# Shaping a minibinder's interface with an SgcJ/EcaC family oxidoreductase

The target, an SgcJ/EcaC family oxidoreductase from Hyalangium: MARGRHAVTEGSGAGEPERRELDAFVERFIAEWNRHDAAGMAAYWVEEGDLLNTRGHHARGRAAVEQLLATEHSGPMRDTHTRMTIIHTRTLAPGTVLADARMTVEGVRMADGQTRAVPMHVAFVVVRRPEGWRYLAVRPYAFMGGF

The starting design, a 94-residue minibinder: SYFDKDPDDMTRKELLDLFYLFMWIRYGLGADESEDILKNMTDEELRRLARLWREKPEEFFDIMDRFYELYENGEYDDDIRDELIDEVDDELND

In the starting model, the binder's first helix lay across a hydrophobic patch of the target that included strand residues Val108, Met110 and Val118 and loop residues Met144 and Phe147. The target's Arg109, Asp112 and Arg116 added charge to the site.

All structures and binding outcomes here were computed, and none was measured. Each mutant was compared with the reference, meaning the best binder so far, initially the starting design.

## The central face of helix 1

The mutation L21I changed a binder leucine that rested against the target's Met110 and Phe147. With it introduced, predicted affinity held about steady, and the reference stayed. Ile21 kept Met110 and traded Phe147 for the target's Val118, while the binder's Ser1, Tyr2 and Ile25 also lost contacts with Phe147. Gain and losses may have cancelled.

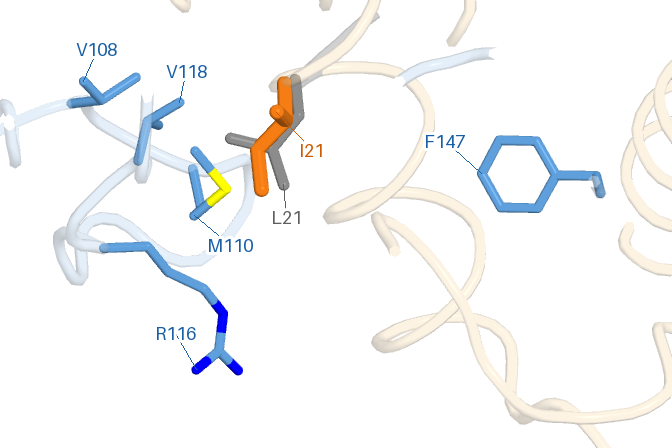
L21I, with the old side chain in gray, the new in orange, and target residues including Met110, Val118 and Phe147 in blue. Dashes in these pictures mark polar contacts in a single prediction; some don't hold up in repeat predictions, and the text doesn't count them.

I25Y replaced an isoleucine nestled among the target's Val118, Ala142, Met144 and Phe147. Predicted binding suffered greatly. The mutant could not be placed reliably on the target, perhaps because tyrosine was too large and polar for this hydrophobic space.

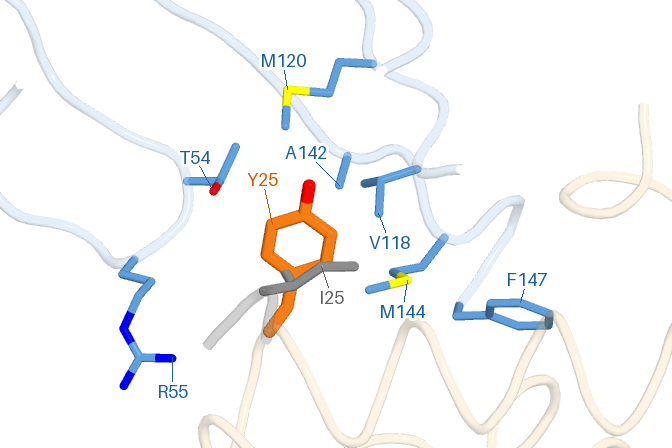
I25Y among the target's Val118, Ala142, Met144 and Phe147.

D17E lengthened an aspartate that touched the target's Met110 and formed a salt bridge with its Arg116, close to the like-charged Asp112. Against the reference, it lowered predicted affinity sharply. No dependable complex emerged. Since the charge was unchanged, the reach of the side chain probably mattered.

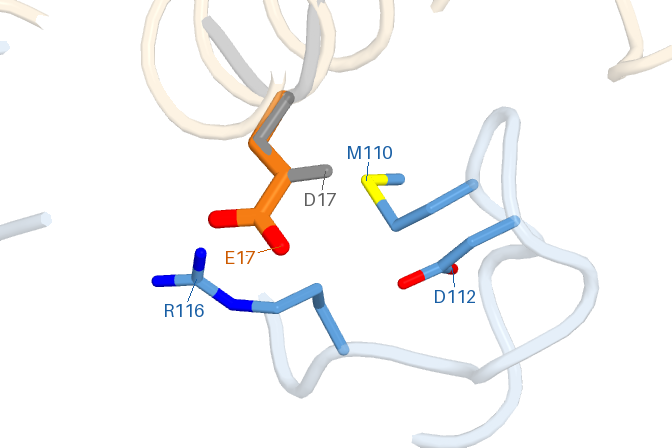
D17E overlaid on the earlier design's pose, with the target's Met110, Asp112 and Arg116.

L21I/E45D/R48S revisited the leucine beside the target's Met110 and Phe147 and changed two helix 3 residues that had no lasting contact with the target. This combination improved modelled binding and became the reference. Ile21 now reached the target's Met110, Val118 and Phe147, while the binder's Asp45 and Ser48 stayed out of the interface. Because L21I alone had been neutral, the helix 3 mutations presumably contributed, though the contacts did not show how.

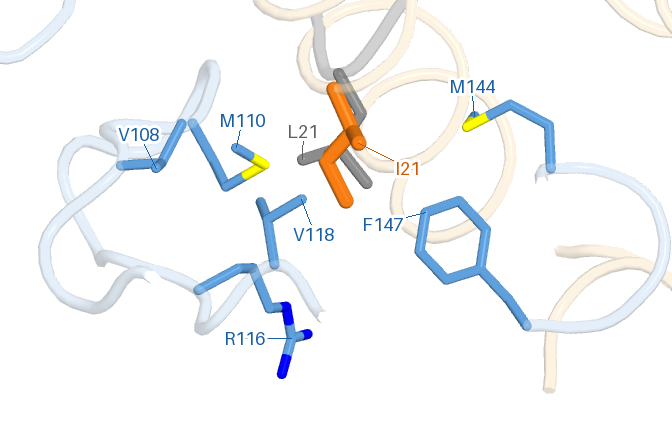
L21I beside the target's Met110, Val118, Met144 and Phe147.

## Around the target's Arg109 to Arg116 stretch

K13F/I21L/A31V altered a helix 1 lysine paired with the target's Asp112, the new isoleucine on the hydrophobic patch, and a helix 2 alanine against the target's Arg109. When the binder carried all three, its expected affinity fell steeply. The model gave no trustworthy bound arrangement. Losing the salt bridge or crowding position 31 could have been responsible, but the effects were not separated.

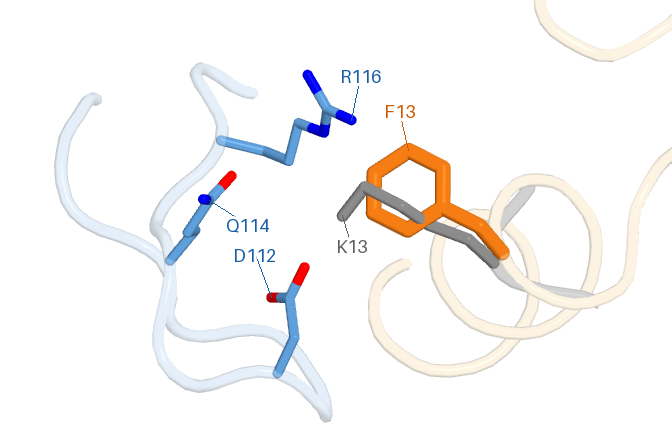
K13F superimposed on the earlier design's pose, near the target's Asp112, Gln114 and Arg116.

G30D added a side chain to a loop glycine that made no consistent target contact. With this mutation, predicted affinity fell. Asp30 formed a salt bridge with the target's Arg78 and the binder's Ala31 reached the target's Met110, but the binder's Leu16 left the target's Ala111. The loop may have needed glycine's flexibility more than an extra ion pair.

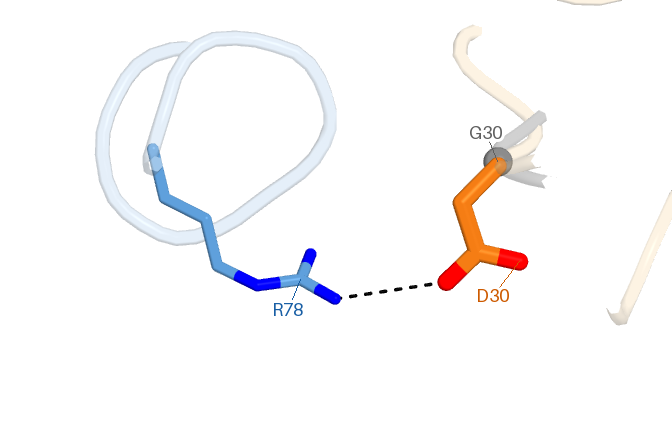
G30D and the target's Arg78.

A31I enlarged the alanine lying against the target's Arg109. Here modelled binding suffered severely. The binder's placement became uncertain, suggesting that there was little room for a branched side chain, as would also fit the earlier mutant containing A31V.

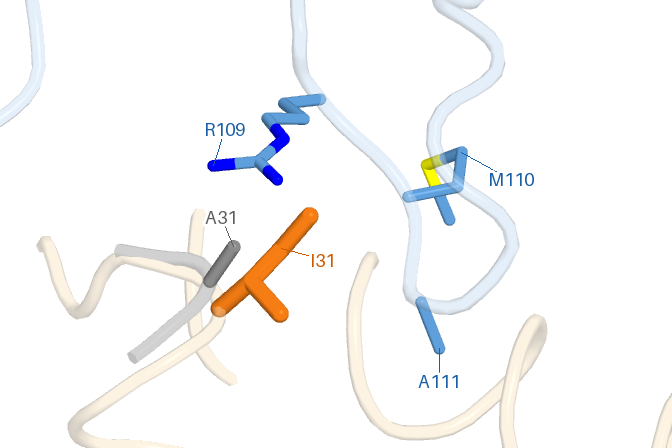
A31I next to the target's Arg109, Met110 and Ala111.

D17Q/L18E/Y20F changed three helix 1 residues: the aspartate bridged to the target's Arg116, a leucine with no regular target partner, and a tyrosine covering the target's Met110 and Ala111. Relative to the reference, the set lowered computed affinity.

Gln17 kept Met110 and hydrogen-bonded to Arg116, Glu18 took over the salt bridge, and Phe20 retained only Met110. The binder's Pro7, Met10, Leu15 and Glu18 gathered around the target's Phe147, but its Leu16 lost Ala111 and its Ile21 lost Met110. The new contacts apparently did not repay these losses, although no single mutation could be blamed.

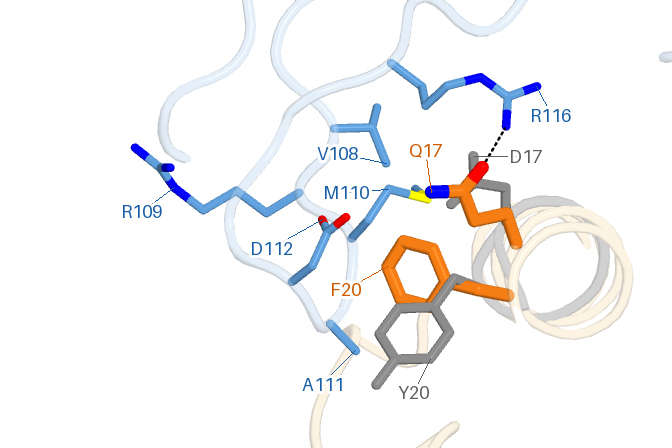
D17Q/Y20F with the target's Met110, Ala111, Asp112 and Arg116.

K13A removed the lysine that paired with the target's Asp112 while sitting near its positive Arg116. This mutation made predicted binding much worse. Ala13 had no stable contact with the target, so the salt bridge seemed to have outweighed any repulsion from Arg116.

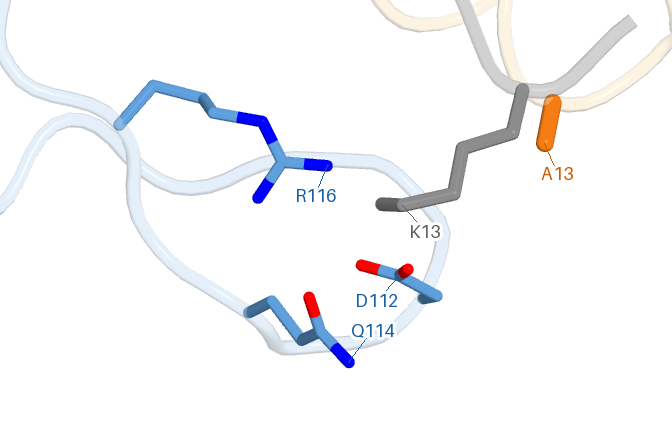
K13A near the target's Asp112, Gln114 and Arg116.

I21A shortened the isoleucine touching the target's Met110, Val118 and Phe147. When the binder carried alanine there, its expected affinity dropped sharply. No convincing complex was found, probably because a methyl group could not fill the middle of the hydrophobic interface as leucine or isoleucine had.

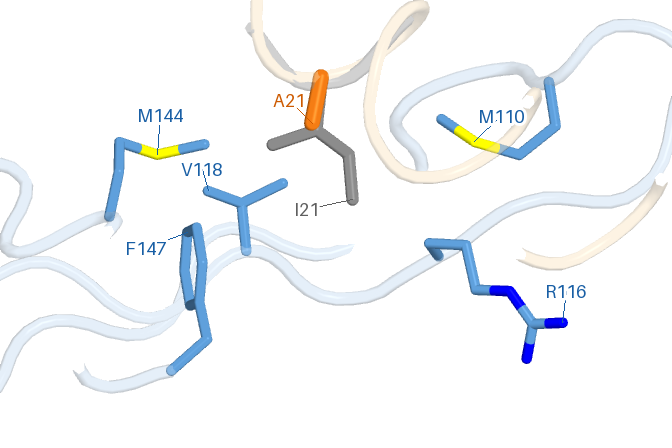
I21A overlaid on the earlier design's pose, with the target's Met110, Val118 and Phe147.

D32Q neutralized a helix 2 aspartate that formed a salt bridge with the target's Arg109. With glutamine introduced, computed affinity declined. Gln32 found no lasting partner, which suggested that the charge had been useful.

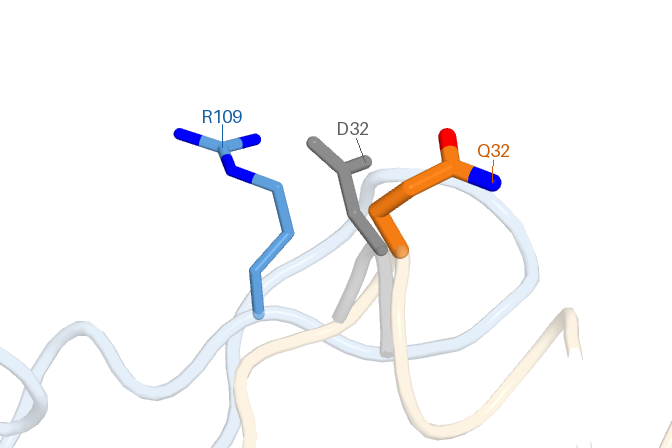
D32Q and the target's Arg109.

Y20G deleted the ring that covered the target's Met110 and Ala111. In this case, predicted binding suffered heavily. The mutant had no well-defined position on the target. Glycine removed a broad packing surface and may also have destabilized helix 1.

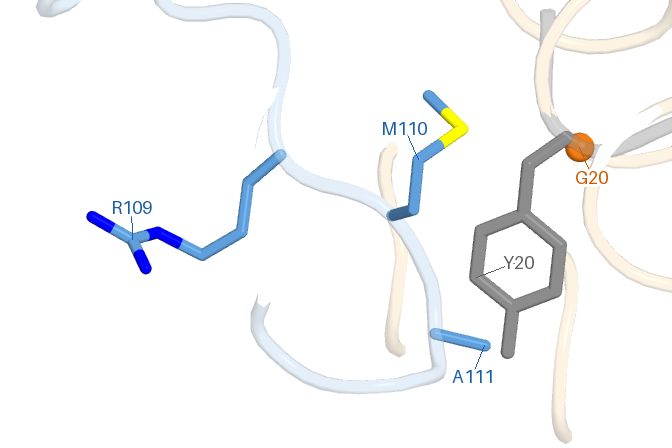
Y20G beside the target's Arg109, Met110 and Ala111.

## The binder's N-terminal loop and the length of helix 1

Y2D/K13A/Y20F changed a loop tyrosine that in the reference only grazed the target's Arg116 and Phe147, the lysine paired with its Asp112, and the tyrosine over its Met110 and Ala111. With the reference as the baseline, the trio greatly lowered predicted affinity. Asp2 formed a salt bridge with Arg116 and Phe20 kept the tyrosine's partners, but Ala13 lost Asp112 and the binder's Ile21 lost Phe147. K13A was the likeliest cause, given its effect alone.

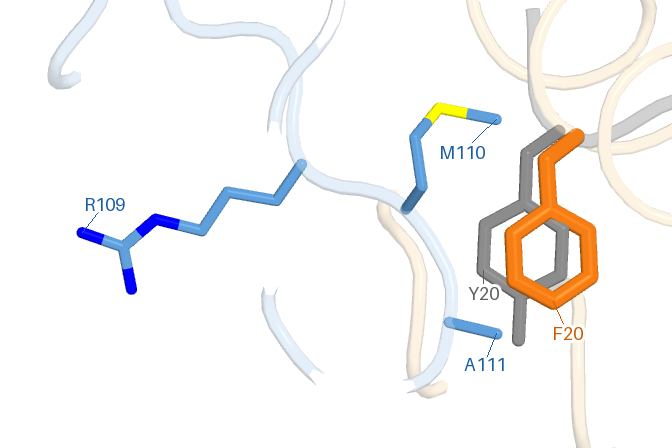
Y20F with the target's Arg109, Met110 and Ala111.

Y2D was then made by itself, replacing the same light contact with the target's Arg116 and Phe147. This mutant improved modelled binding and became the reference. Asp2 again bridged to Arg116, the binder's Phe3 and Asp17 settled against that arginine, and the binder's Lys13 no longer lay close to it. A negative charge appeared to suit this spot, a benefit that the accompanying mutations had probably masked.

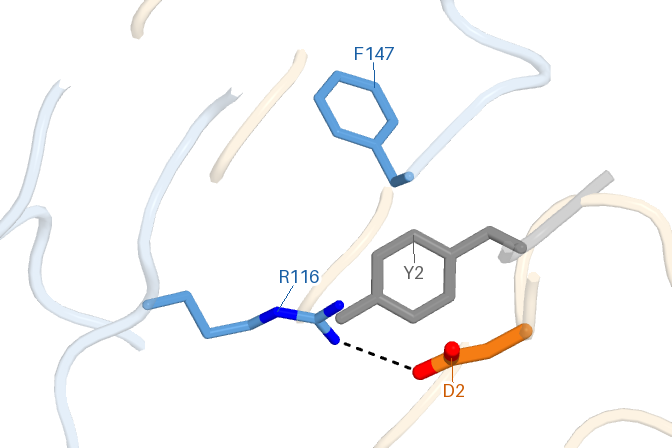
Y2D near the target's Arg116 and Phe147.

D17E/W24F/A31M altered the aspartate paired with the target's Arg116, the alanine against its Arg109, and a helix 1 tryptophan. That tryptophan hydrogen-bonded to the backbone of the target's Pro76 and sat among its Pro76, Met77, Val105, Val108 and Val118. Once the binder carried these mutations, expected affinity fell steeply. No reliable complex was obtained. Phenylalanine could not donate the hydrogen bond and methionine may have crowded position 31, but D17E alone had already caused a large predicted loss.

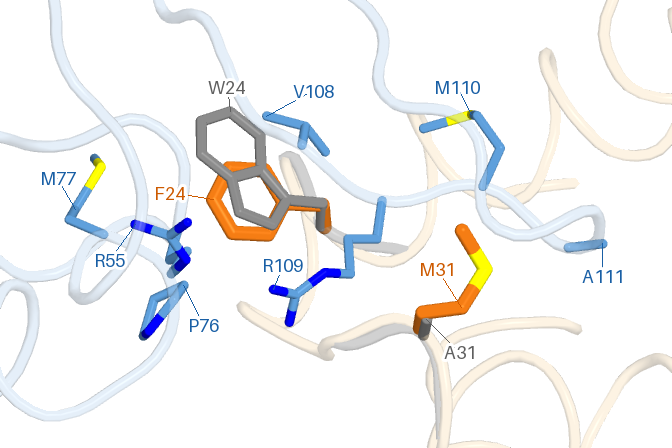
W24F/A31M superimposed on the earlier design's pose, with the target's Pro76, Met77, Val108 and Arg109.

F3M/D17E/F22L changed a loop phenylalanine against the target's Arg116 and Phe147, the same bridging aspartate, and a helix 1 phenylalanine without persistent target contact. With these introduced, predicted affinity plunged. The bound arrangement was again uncertain. D17E offered a sufficient explanation, leaving the other two effects unknown.

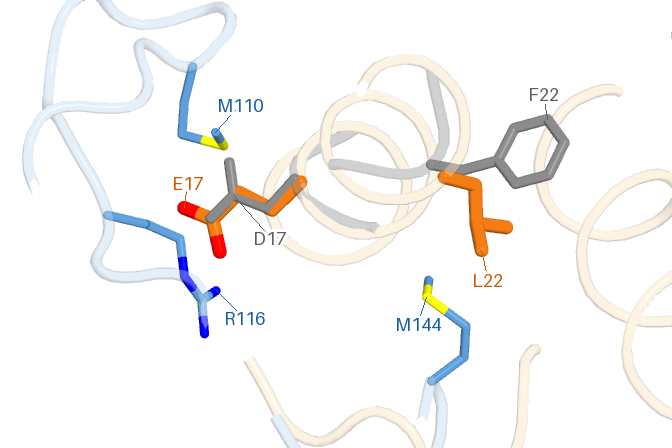
D17E/F22L overlaid on the earlier design's pose, with the target's Met110, Arg116 and Met144.

R26Q replaced an arginine late in helix 1 that just brushed the target's Arg55. Predicted binding improved, and the mutation was kept. Gln26 lightly touched the target's Thr54 and Arg55, while the target's Phe147 exchanged contact with the binder's Phe3 for the binder's Ala50. Relief of repulsion between the two arginines was a plausible reason.

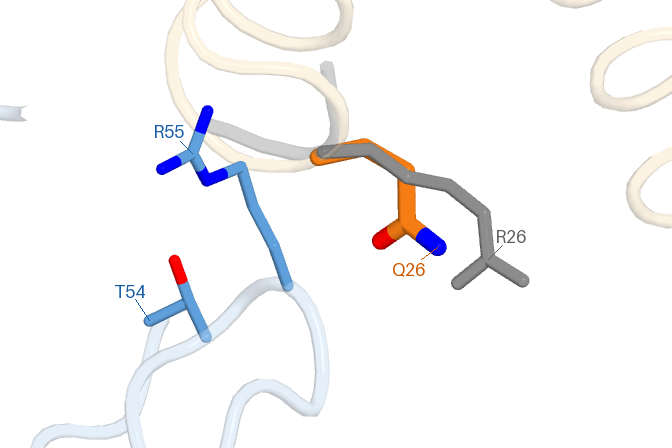
R26Q beside the target's Thr54 and Arg55.

## The whole interface

The best design carried Y2D/L21I/R26Q/E45D/R48S. Its interface was modelled with confidence, and its predicted binding was far better than that of the starting design.

Its sequence: SDFDKDPDDMTRKELLDLFYIFMWIQYGLGADESEDILKNMTDEDLRSLARLWREKPEEFFDIMDRFYELYENGEYDDDIRDELIDEVDDELND

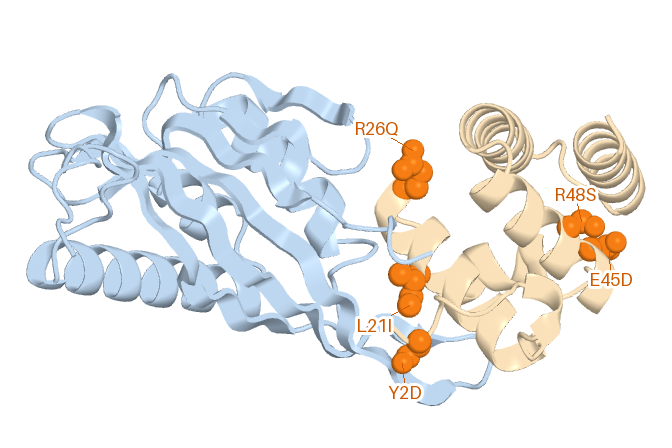
The final complex, with the target in pale blue, the binder in pale orange, and side chains that differ from the start as orange spheres.

The predictions favored a binder with a closely fitted hydrophobic face on helix 1: an aromatic ring at position 20 over the target's Met110 and Ala111, isoleucine or leucine at 21, and isoleucine at 25 against the target's Val118 and Ala142. The binder's Trp24 filled the pocket by the target's Pro76, although it was never mutated alone.

Around this core, they favored complementary charges: the binder's Lys13 for the target's Asp112, its Asp2 and Asp17 for the target's Arg116, and its Asp32 for the target's Arg109. Near the target's Arg55, neutral glutamine was preferred to arginine at binder position 26.

They argued against stripping the binder's side chains at 13, 20 or 21, adding bulk at 25 or 31, lengthening Asp17, neutralizing Asp32, or replacing Gly30 with aspartate.